# Design review: a minibinder against the VWFA domain of mouse von Willebrand factor A domain-containing protein 5B2

Target sequence: ELLFLLDGSGAGHKDAIVLAVKSLPAQTLVNLAIFGTLVQPLFPESRPCSDDTVQLICESIETLQTVNGPPDMLAVLDWALGQPQHRAYPRQMFLITAASPTAATTHQALEFMRWHRGAARCFSFALAPACRQLLHDLSVLSRGQAYFLRPGERLQPKLVQALRKALEPALSDI

Starting binder sequence: GPVERFLEDMRQNLIRNGVSPKEASHFTMMMKAVIDFEAAGLDTDPDGDPEDNRILDAKFAAADEEYQ

Predicted structure:
């Protein structure tokens, strides 16, 4: 299961995110949540990557706008980690953001991840340096990976690296 | 083998979803570069060895040039 968690900062990287979604195996469970002040999941539950599902996700990404108000990191993590588990589909999160939460929000997000450790792996994509510590710590706590983009760097190479790790069970099958 | 099948399945998924054959091949070539880099025992961790990250970036740049 792969959850794409985007705020409005991802609007500059739509093509890379769309390619990552279009590359997914048809049996992959996928969902999209756009988060700002509110969390807006595209589907009530994650769905297999049918042609229709991929098209709906890509259309939502293509219409992504700069969100109004600060992105709520704790709310999106609460939503993602609070969903029913899919026993055959380990949860992977692709968190793509330039958000820079307050120290209090950072502490709460880390405590929430510790409480839910083993529920999901978080692959974090910091579109600006402001979130480095939080995104690094979320990835370490969840045994995922953090990727940091400088201004002008492309997201696609980082998504390819993270996809390799997130899809690793498919490569390791006997 | 299993890696080649994985890459071909990925390329076909991209094409099925409307990506041009050229762009689909570029994406899967980047994925192959990551797989080959890891198979050589090199670290893809951004916090890892800076020389390993430089080598991987060079492989991505070479893939970009091949598909221009």
């Amino acid at each position: 299961e792969l959850l794409f968690l985007l705020d409005g900062s991802g609007a500059g990287h739509k093509d890379a995110i769309v390619l990552a979604v279009k590359s997914l195996p048809a049996q992959t469970l996928v969902n999209l949540a756009i988060f700002g002040t509110l969390v807006q999941p595209l589907f009530p539950e994650s769905r297999p990557c049918s042609d229709d599902t991929v098209q709906l996700i890509c259309e939502s990404i293509e219409t992504l706008q700069t969100v109004n108000g600060p992105p709520d990191m704790l709310a999106v993590l609460d939503w993602a980690l609070g969903q029913p588990q899919h026993r055959a589909y380990p949860r992977q999160m692709f968190l793509i953001t330039a958000a820079s939460p307050t120290a209090a929000t950072t502490h709460q997000a880390l405590e929430f991840m510790r409480w839910h450790r083993g529920a999901a792996r978080c692959f974090s994509f910091a579109l600006a340096p402001a979130c480095r510590q939080l995104l690094h710590d979320l990835s370490v706590l969840s045994r995922g990976q953090a990727y940091f983009l400088r201004p002008g760097e492309r997201l696609q190479p980082k998504l390819v690296q993270a996809l390799r790790k997130a899809l690793e069970p498919a490569l390791s099958d006997i | 083998g299993p890696v080649e099948r994985f890459l071909e399945d990925m390329r076909q998924n991209l094409i099925r979803n409307g990506v041009s054959p050229k762009e689909a091949s570029h994406f899967t070539m980047m994925m192959k570069a990551v797989i080959d880099f890891e198979a050589a025992g090199l670290d893809t961790d951004p916090d890892g060895d800076p020389e390993d990250n430089r080598i991987l970036d060079a492989k991505f740049a070479a893939a970009d040039e091949e598909y221009q």

Everything said here about structures and binding outcomes comes from computational prediction rather than measurement.

## Round 1: position 25

Alanine in place of the binder's Ser25 is predicted to be neutral. Neither side chain at this position in helix 2 has a lasting contact with the target, so the interface has no apparent use for the hydroxyl. The starting design remains the incumbent.

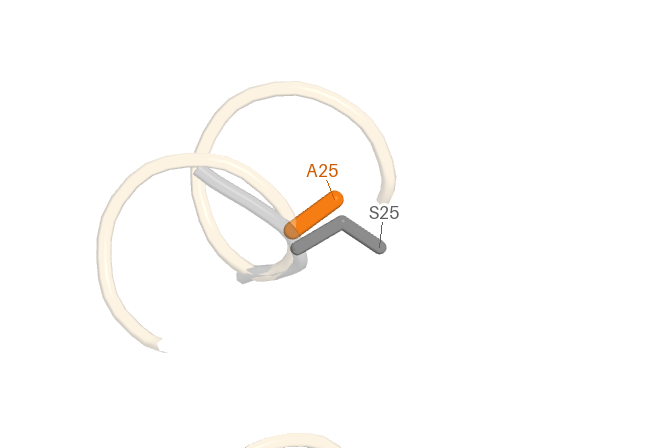
Alanine in place of Ser25, with the old side chain gray and the new one orange; target residues, blue in these close-ups, are too distant to appear. These views use one predicted model apiece and draw its polar contacts as dashes; the description keeps to bonds found in a majority of the models.

## Round 2: position 34

With alanine in place of Val34, the binder comes out behind in the prediction. The valine, in helix 2, rests against the target's Gln161 and Arg164, whereas alanine reaches only Arg164. Along the same binder helix, Phe27, Met30 and Ile35 lose touch with the target's Gln156, Val160 and Arg164, respectively.

Binder Asn13 gains a hold on target Ser23, but that does not make up the difference. Valine's bulk probably helps seat helix 2, and it stays.

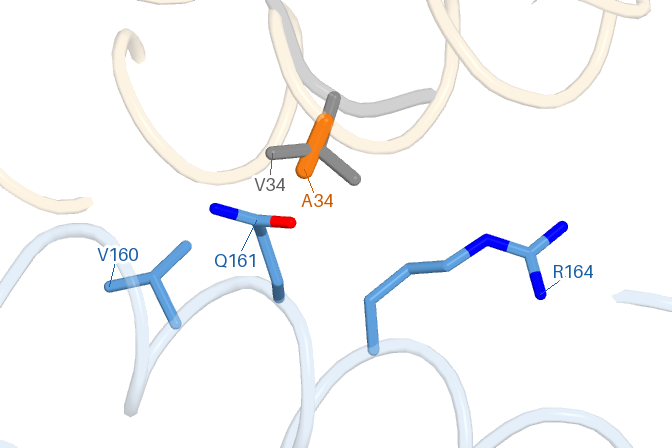
Alanine in place of Val34, beside the target's Val160, Gln161 and Arg164.

## Round 3: position 67

Phenylalanine in place of Tyr67 is predicted to be tolerated, with no gain. The replacement removes a hydroxyl near the end of helix 3, where neither ring engages the target consistently. The incumbent is unchanged.

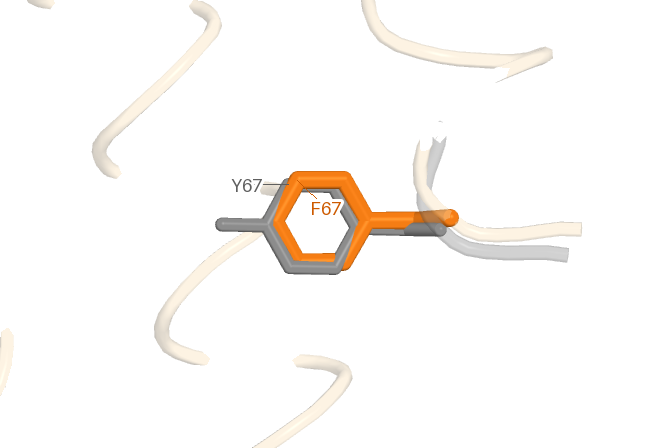
Phenylalanine in place of Tyr67, with no target residue near enough to show.

## Round 4: position 63

Valine in place of Ala63 is predicted to be advantageous. The contacts do not explain this, since neither residue settles against the target. The larger side chain may improve the binder's own packing around helix 3, whose nearby Phe60 and Asp64 do meet the target. The Val63 design becomes the incumbent.

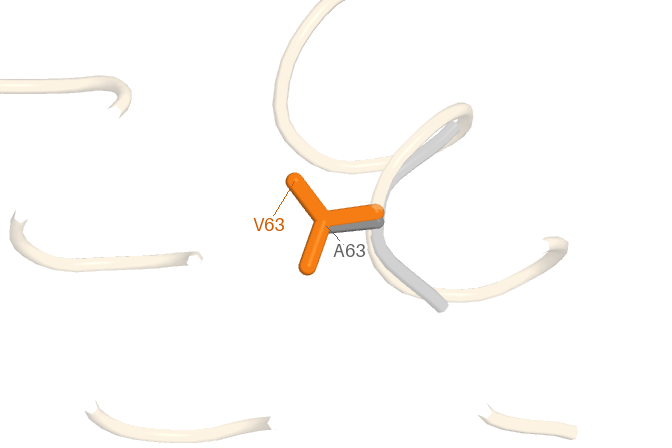
Valine in place of Ala63, with no target residue in range.

## Round 5: position 28

Alanine in place of Thr28 makes no clear difference to the prediction. Alanine generally suits a helix better than threonine, but this helix 2 position has no regular partner on the target before or after. The incumbent keeps threonine.

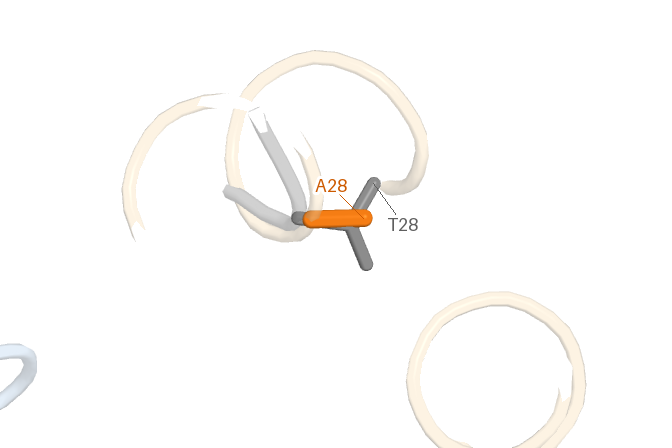
Alanine in place of Thr28, with no target residue close by.

## Round 6: positions 28 and 53

Alanine in place of Thr28, now together with arginine in place of Asn53, gives what is expected to be a stronger binder. Neither position holds a steady target contact in either form, but the binder's Phe27 now also reaches the target's Leu163.

Since Ala28 alone is neutral, the gain points to Arg53, acting by itself or with the alanine. Arginine is more at home in a helix than asparagine and may steady helix 3 of this acidic binder. Both replacements join Val63 in the incumbent.

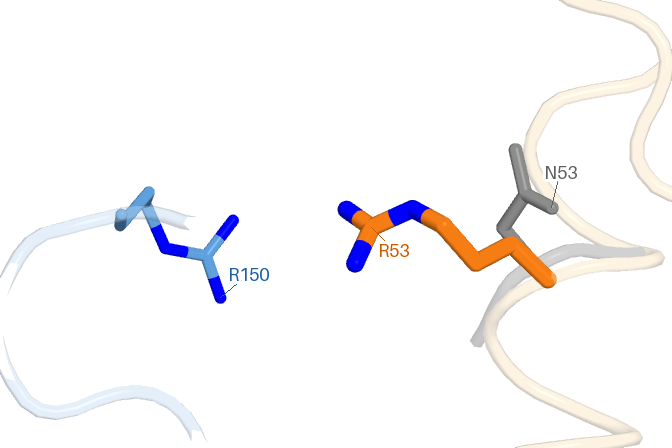
Arginine in place of Asn53, shown with the target's Arg150.

## Round 7: positions 6 and 56

The combination of tyrosine in place of Phe6 and isoleucine in place of Leu56 is predicted to be damaging. In helix 1, Phe6 lies against the target's Leu167 and Leu171, while tyrosine keeps only Leu171. In helix 3, Leu56 touches the target's Gln161, and isoleucine does not. Binder Met10 also parts from target Ser23, and binder Phe27 from target Gln156 and Leu163.

A hydroxyl may sit poorly among leucines, and isoleucine's branching next to the backbone may spoil the fit, but the two effects cannot be separated. Neither replacement is kept.

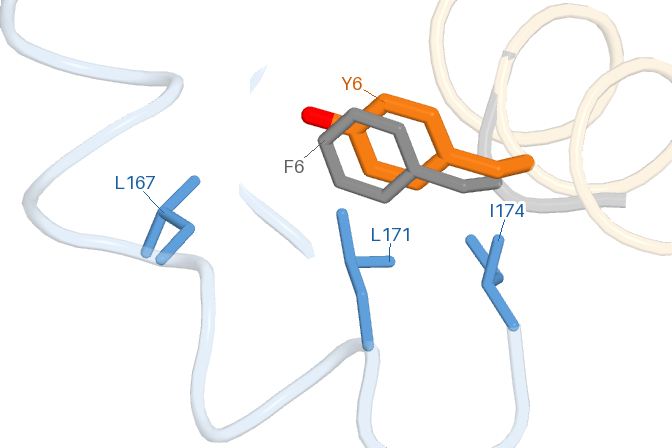
Tyrosine in place of Phe6, with the target's Leu167, Leu171 and Ile174.

## Round 8: position 37

Alanine in place of Phe37 comes out ahead in the prediction. Neither residue at this helix 2 position makes sustained contact with the target. The difference appears in the following binder loop, where Asp45 now leans on the target's Gln145 and forms a salt bridge with its Lys165. Removing the large ring may let that loop settle more favorably. Ala37 is added to the incumbent.

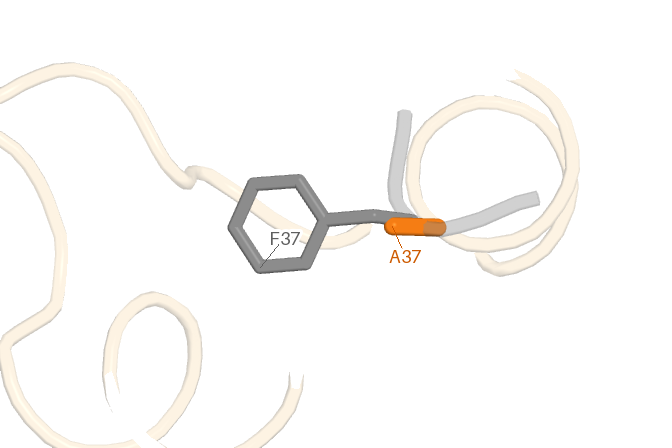
Alanine in place of Phe37, with no target residue near enough to draw.

## Round 9: position 23

Leucine in place of the binder's Glu23 is predicted to be neutral. Both side chains lie against the target's Leu19 from helix 2. Glutamate presumably does so through its carbon stem, which would explain why a fully nonpolar residue adds little. The incumbent stands.

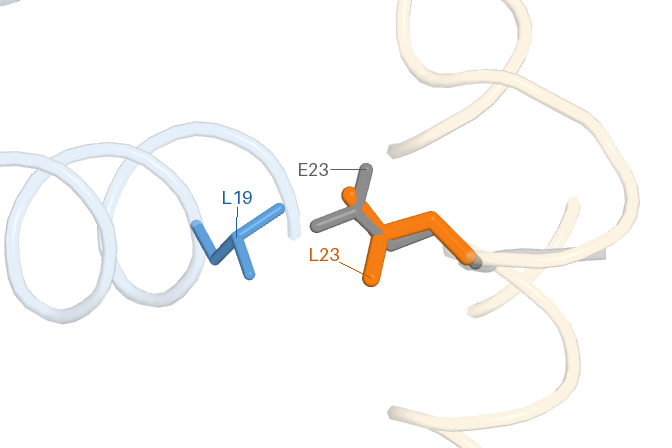
Leucine in place of the binder's Glu23, next to the target's Leu19.

## Round 10: position 19

With isoleucine in place of the binder's Val19, the design is about as likely to bind, by the model. From the loop between helices 1 and 2, either residue covers the target's Leu19 and Lys22. The extra carbon finds no new partner, while binder Glu23 slips off target Leu19 and binder Phe27 off target Ala20. Valine appears large enough and is retained.

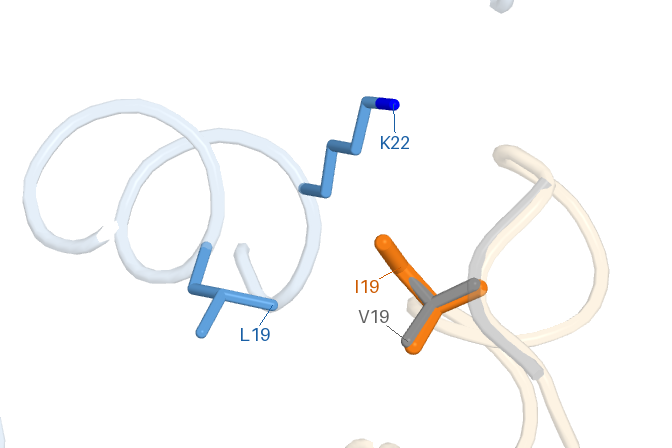
Isoleucine in place of the binder's Val19, against the target's Leu19 and Lys22.

## Round 11: positions 10 and 46

Serine in place of Met10 and valine in place of Pro46 are together predicted to be tolerated, without improvement. Met10, in helix 1, sits against the target's Ser23, which the short serine only grazes. Binder Phe27 also loses target Ala20.

In the loop after helix 2, Pro46 rests on Gln145 and Tyr147 of a target strand. Valine instead meets the target's Ala146 and Phe148 and hydrogen bonds to Gln145 through its backbone, which, unlike proline's, has an amide hydrogen to offer. The binder's Asp45 and Asp47 gain hydrogen bonds to the target's Gln145 and His136, respectively. Gains in the loop might offset losses elsewhere, or both replacements might matter little. Neither is adopted.

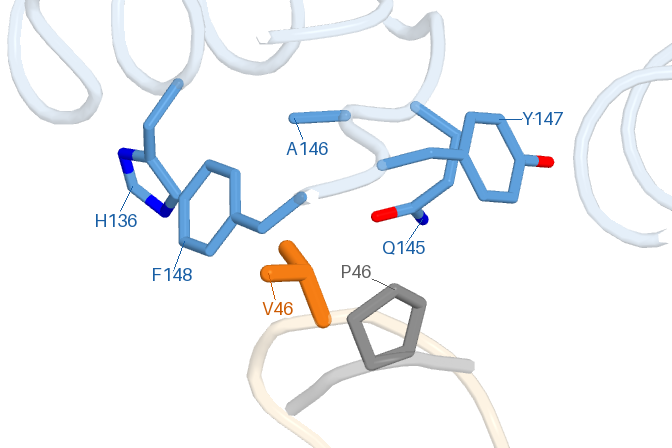
Valine in place of Pro46, with the target's His136 and Gln145 through Phe148.

## Round 12: positions 29 and 43

Glutamine in place of Met29, paired with asparagine in place of Asp43, leaves the prediction essentially level. One makes helix 2 more polar and the other removes a charge from the following loop, but neither position engages the target steadily before or after. The incumbent carries on.

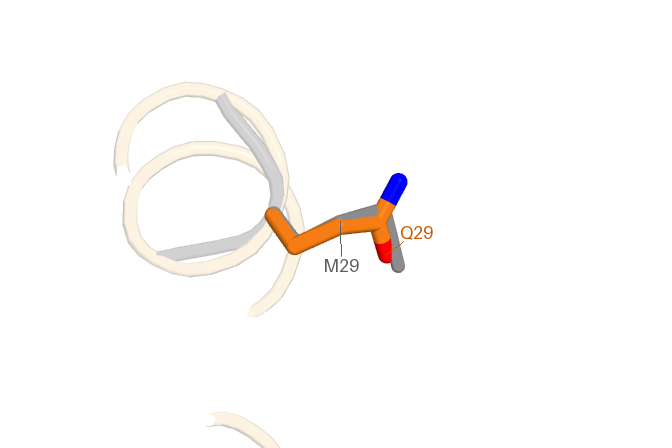
Glutamine in place of Met29, with no target residue in range.

## Round 13: position 56

Phenylalanine in place of Leu56 is predicted to be deleterious. The ring keeps leucine's contact with the target's Gln161, and helix 3 even gains a hydrogen bond from Arg53 to that glutamine and a contact between Phe60 and the target's Val160.

The losses fall on binder helix 1, where Asn13 gives up its hydrogen bond and packing with target Ser23, and Asn17 leaves target Val54. The bulkier residue may tilt the binder, tightening one side at the other's expense. Leu56 stays.

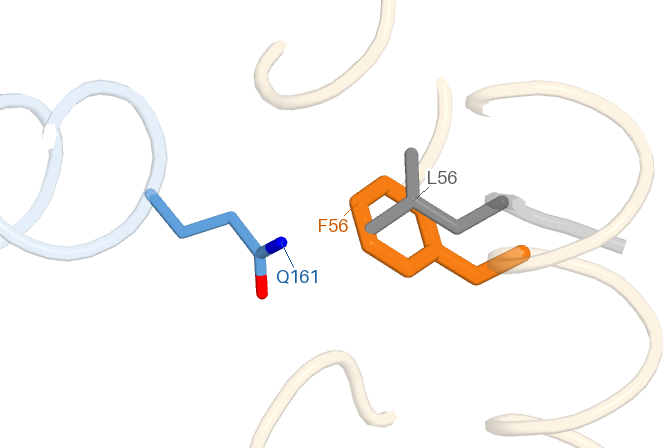
Phenylalanine in place of Leu56, beside the target's Gln161.

## Round 14: positions 17 and 31

With aspartate in place of Asn17 and glutamate in place of Met31, the design is far less likely to bind, by the model. No reliable bound arrangement emerges, so only the old contacts can be described. Asn17, at the end of helix 1, hydrogen bonds to the backbone of the target's Lys22 and nestles against that residue and Val54. Met31, in helix 2, lies among the target's Val160, Leu163 and Arg164.

Aspartate lacks asparagine's side-chain hydrogen bond donor and would bring a like charge near the target's Asp51. Glutamate would push a charge into a largely nonpolar patch. Either or both could be responsible, and the incumbent is kept.

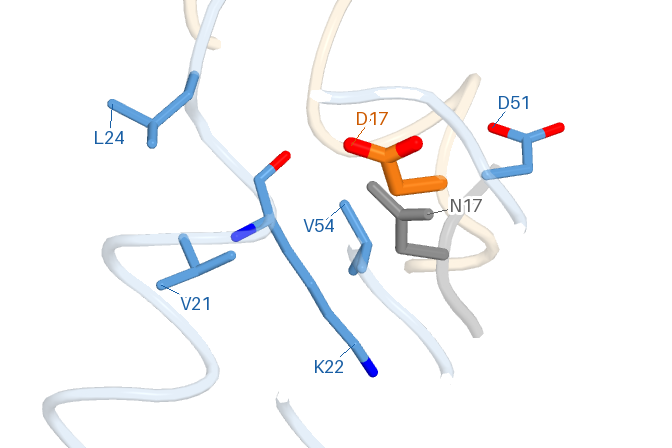
Aspartate in place of Asn17, with the target's Val21, Lys22, Leu24, Asp51 and Val54.

## Round 15: position 14

Isoleucine in place of Leu14 is predicted to be neutral. From helix 1, leucine touches the target's Leu19, Lys22 and Ser23, and isoleucine keeps all but Lys22. Binder Asn13 loses its hydrogen bond to the target's Ser23 backbone, and binder Glu23 its contact with target Leu19. This area seems to absorb small shifts in fit. Leucine remains.

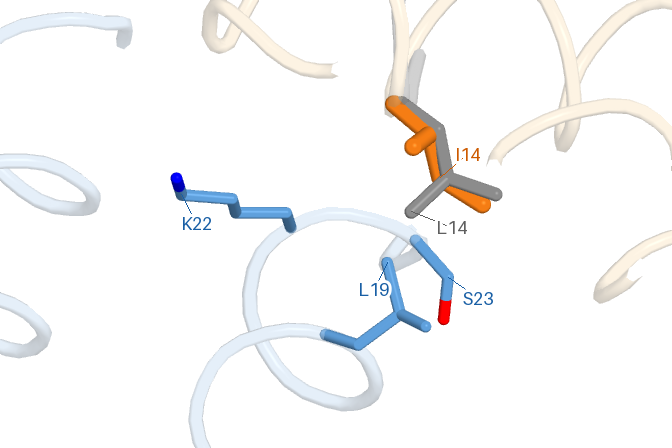
Isoleucine in place of Leu14, facing the target's Leu19, Lys22 and Ser23.

## Round 16: position 38

Aspartate in place of Glu38 comes out even in the prediction. Glutamate, in helix 2, lies along the target's Arg164 and forms a salt bridge with it, but also approaches the like-charged Glu168 of the target. The shorter aspartate keeps the bridge while shedding both the packing and that close approach, and binder Thr44 gains a backbone hydrogen bond to target Gln161. Either acid seems adequate, and Glu38 is retained.

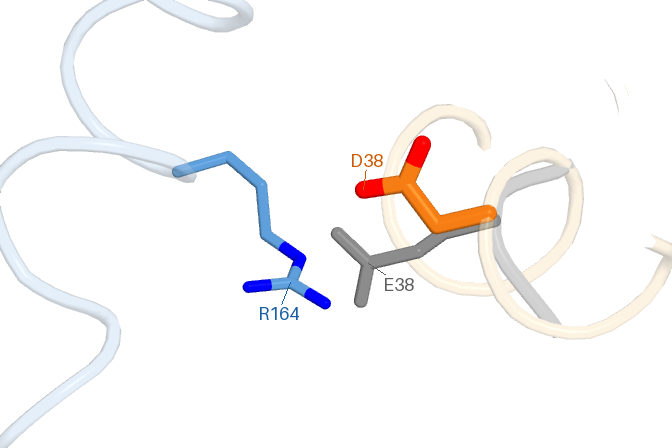
Aspartate in place of Glu38, with the target's Arg164.

## Round 17: positions 14 and 23

Glutamate in place of Leu14 and histidine in place of the binder's Glu23 are jointly predicted to be tolerated, with no advantage. Both positions lose contact with the target's Leu19, and histidine finds no other steady partner. Glu14 still lies against the target's Lys22 and Ser23, and it adds a backbone-to-backbone hydrogen bond with Lys22. This edge of the interface is probably open enough to accept a charge. The incumbent does not change.

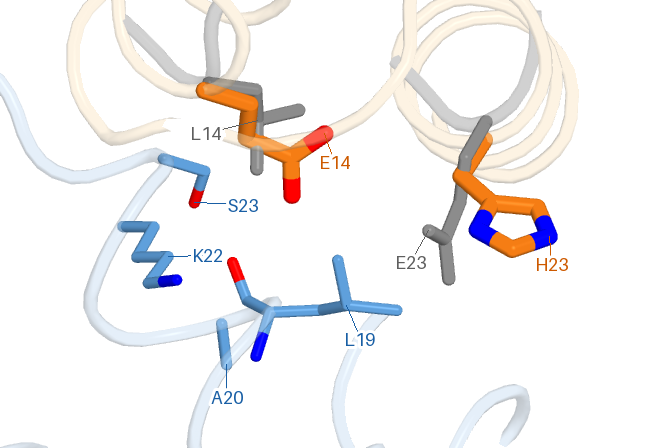
Glutamate in place of Leu14 and histidine in place of Glu23, with the target's Leu19, Ala20, Lys22 and Ser23.

## Round 18: position 10

Proline in place of Met10 yields what is expected to be a weaker binder. Proline only brushes the target's Ser23, but the same is true of serine in the tolerated pair of round 11. The likelier cause is therefore proline's disruption of helix 1.

Consistent with that, binder Phe6 leaves target Leu167, binder Asn17 loses its main-chain hydrogen bond to target Lys22, and binder Met31 parts from target Leu163. A new contact between binder Asn13 and target Leu24 does not compensate, and Met10 stays.

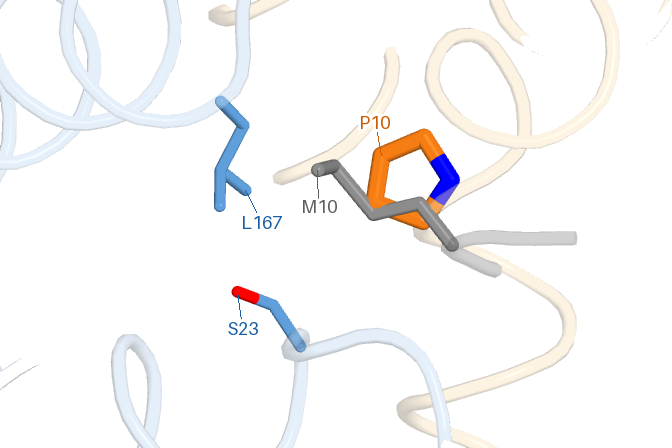
Proline in place of Met10, with the target's Ser23 and Leu167.

## The resulting design

The best design overall is the one from round 8, carrying Ala28, Ala37, Arg53 and Val63. It comes out far ahead of the starting design in the prediction, and its interface is modelled with confidence.

Final binder sequence: GPVERFLEDMRQNLIRNGVSPKEASHFAMMMKAVIDAEAAGLDTDPDGDPEDRRILDAKFAAVDEEYQ

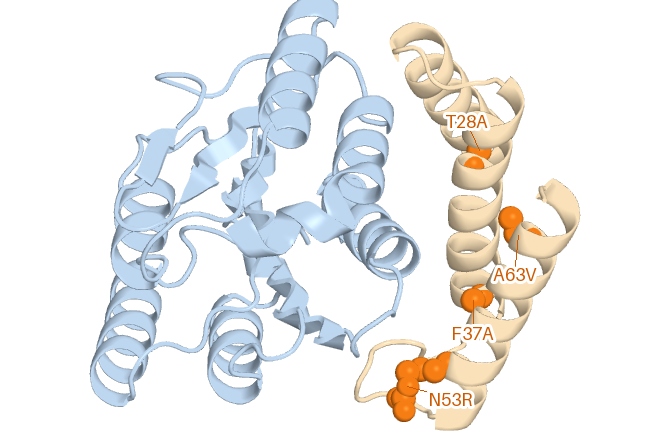
The whole final complex, with the target pale blue, the binder pale orange and the side chains that differ from the start as orange spheres.

## What this target wants from a binder

The predictions favor a nonpolar face on binder helix 2, where Phe27, Met30, Met31, Val34 and Ile35 cover the target's helical stretch from Gln156 to Arg164. Phe27 also spans across to the target's Leu19, Ala20 and Ser23. On the flanks, the binder's Phe6, Leu56 and Phe60 meet the target's Leu167, Gln161 and Pro157, respectively. Size matters here, with valine preferred to alanine at binder position 34 and leucine to phenylalanine at 56.

Around this core, the modelled interface uses binder Asn13 and Asn17 to hydrogen bond with the target's backbone from Lys22 to Leu24. The binder's Arg16, Glu38, Asp45 and Asp64 pair with the target's Asp51, Arg164, Lys165 and Arg154, respectively, although only position 38 has been varied, and it accepts either acid. Binder positions 14, 19 and 23 are forgiving of the replacements tried.

The predictions disfavor proline at binder position 10, acids at 17 and 31 together, and Tyr6 combined with Ile56. All the retained replacements lie at positions without steady target contact. What the predictions favor is thus keeping the contact face intact while tuning the residues that appear to support it, with alanine at 37, valine at 63, and arginine at 53 alongside alanine at 28.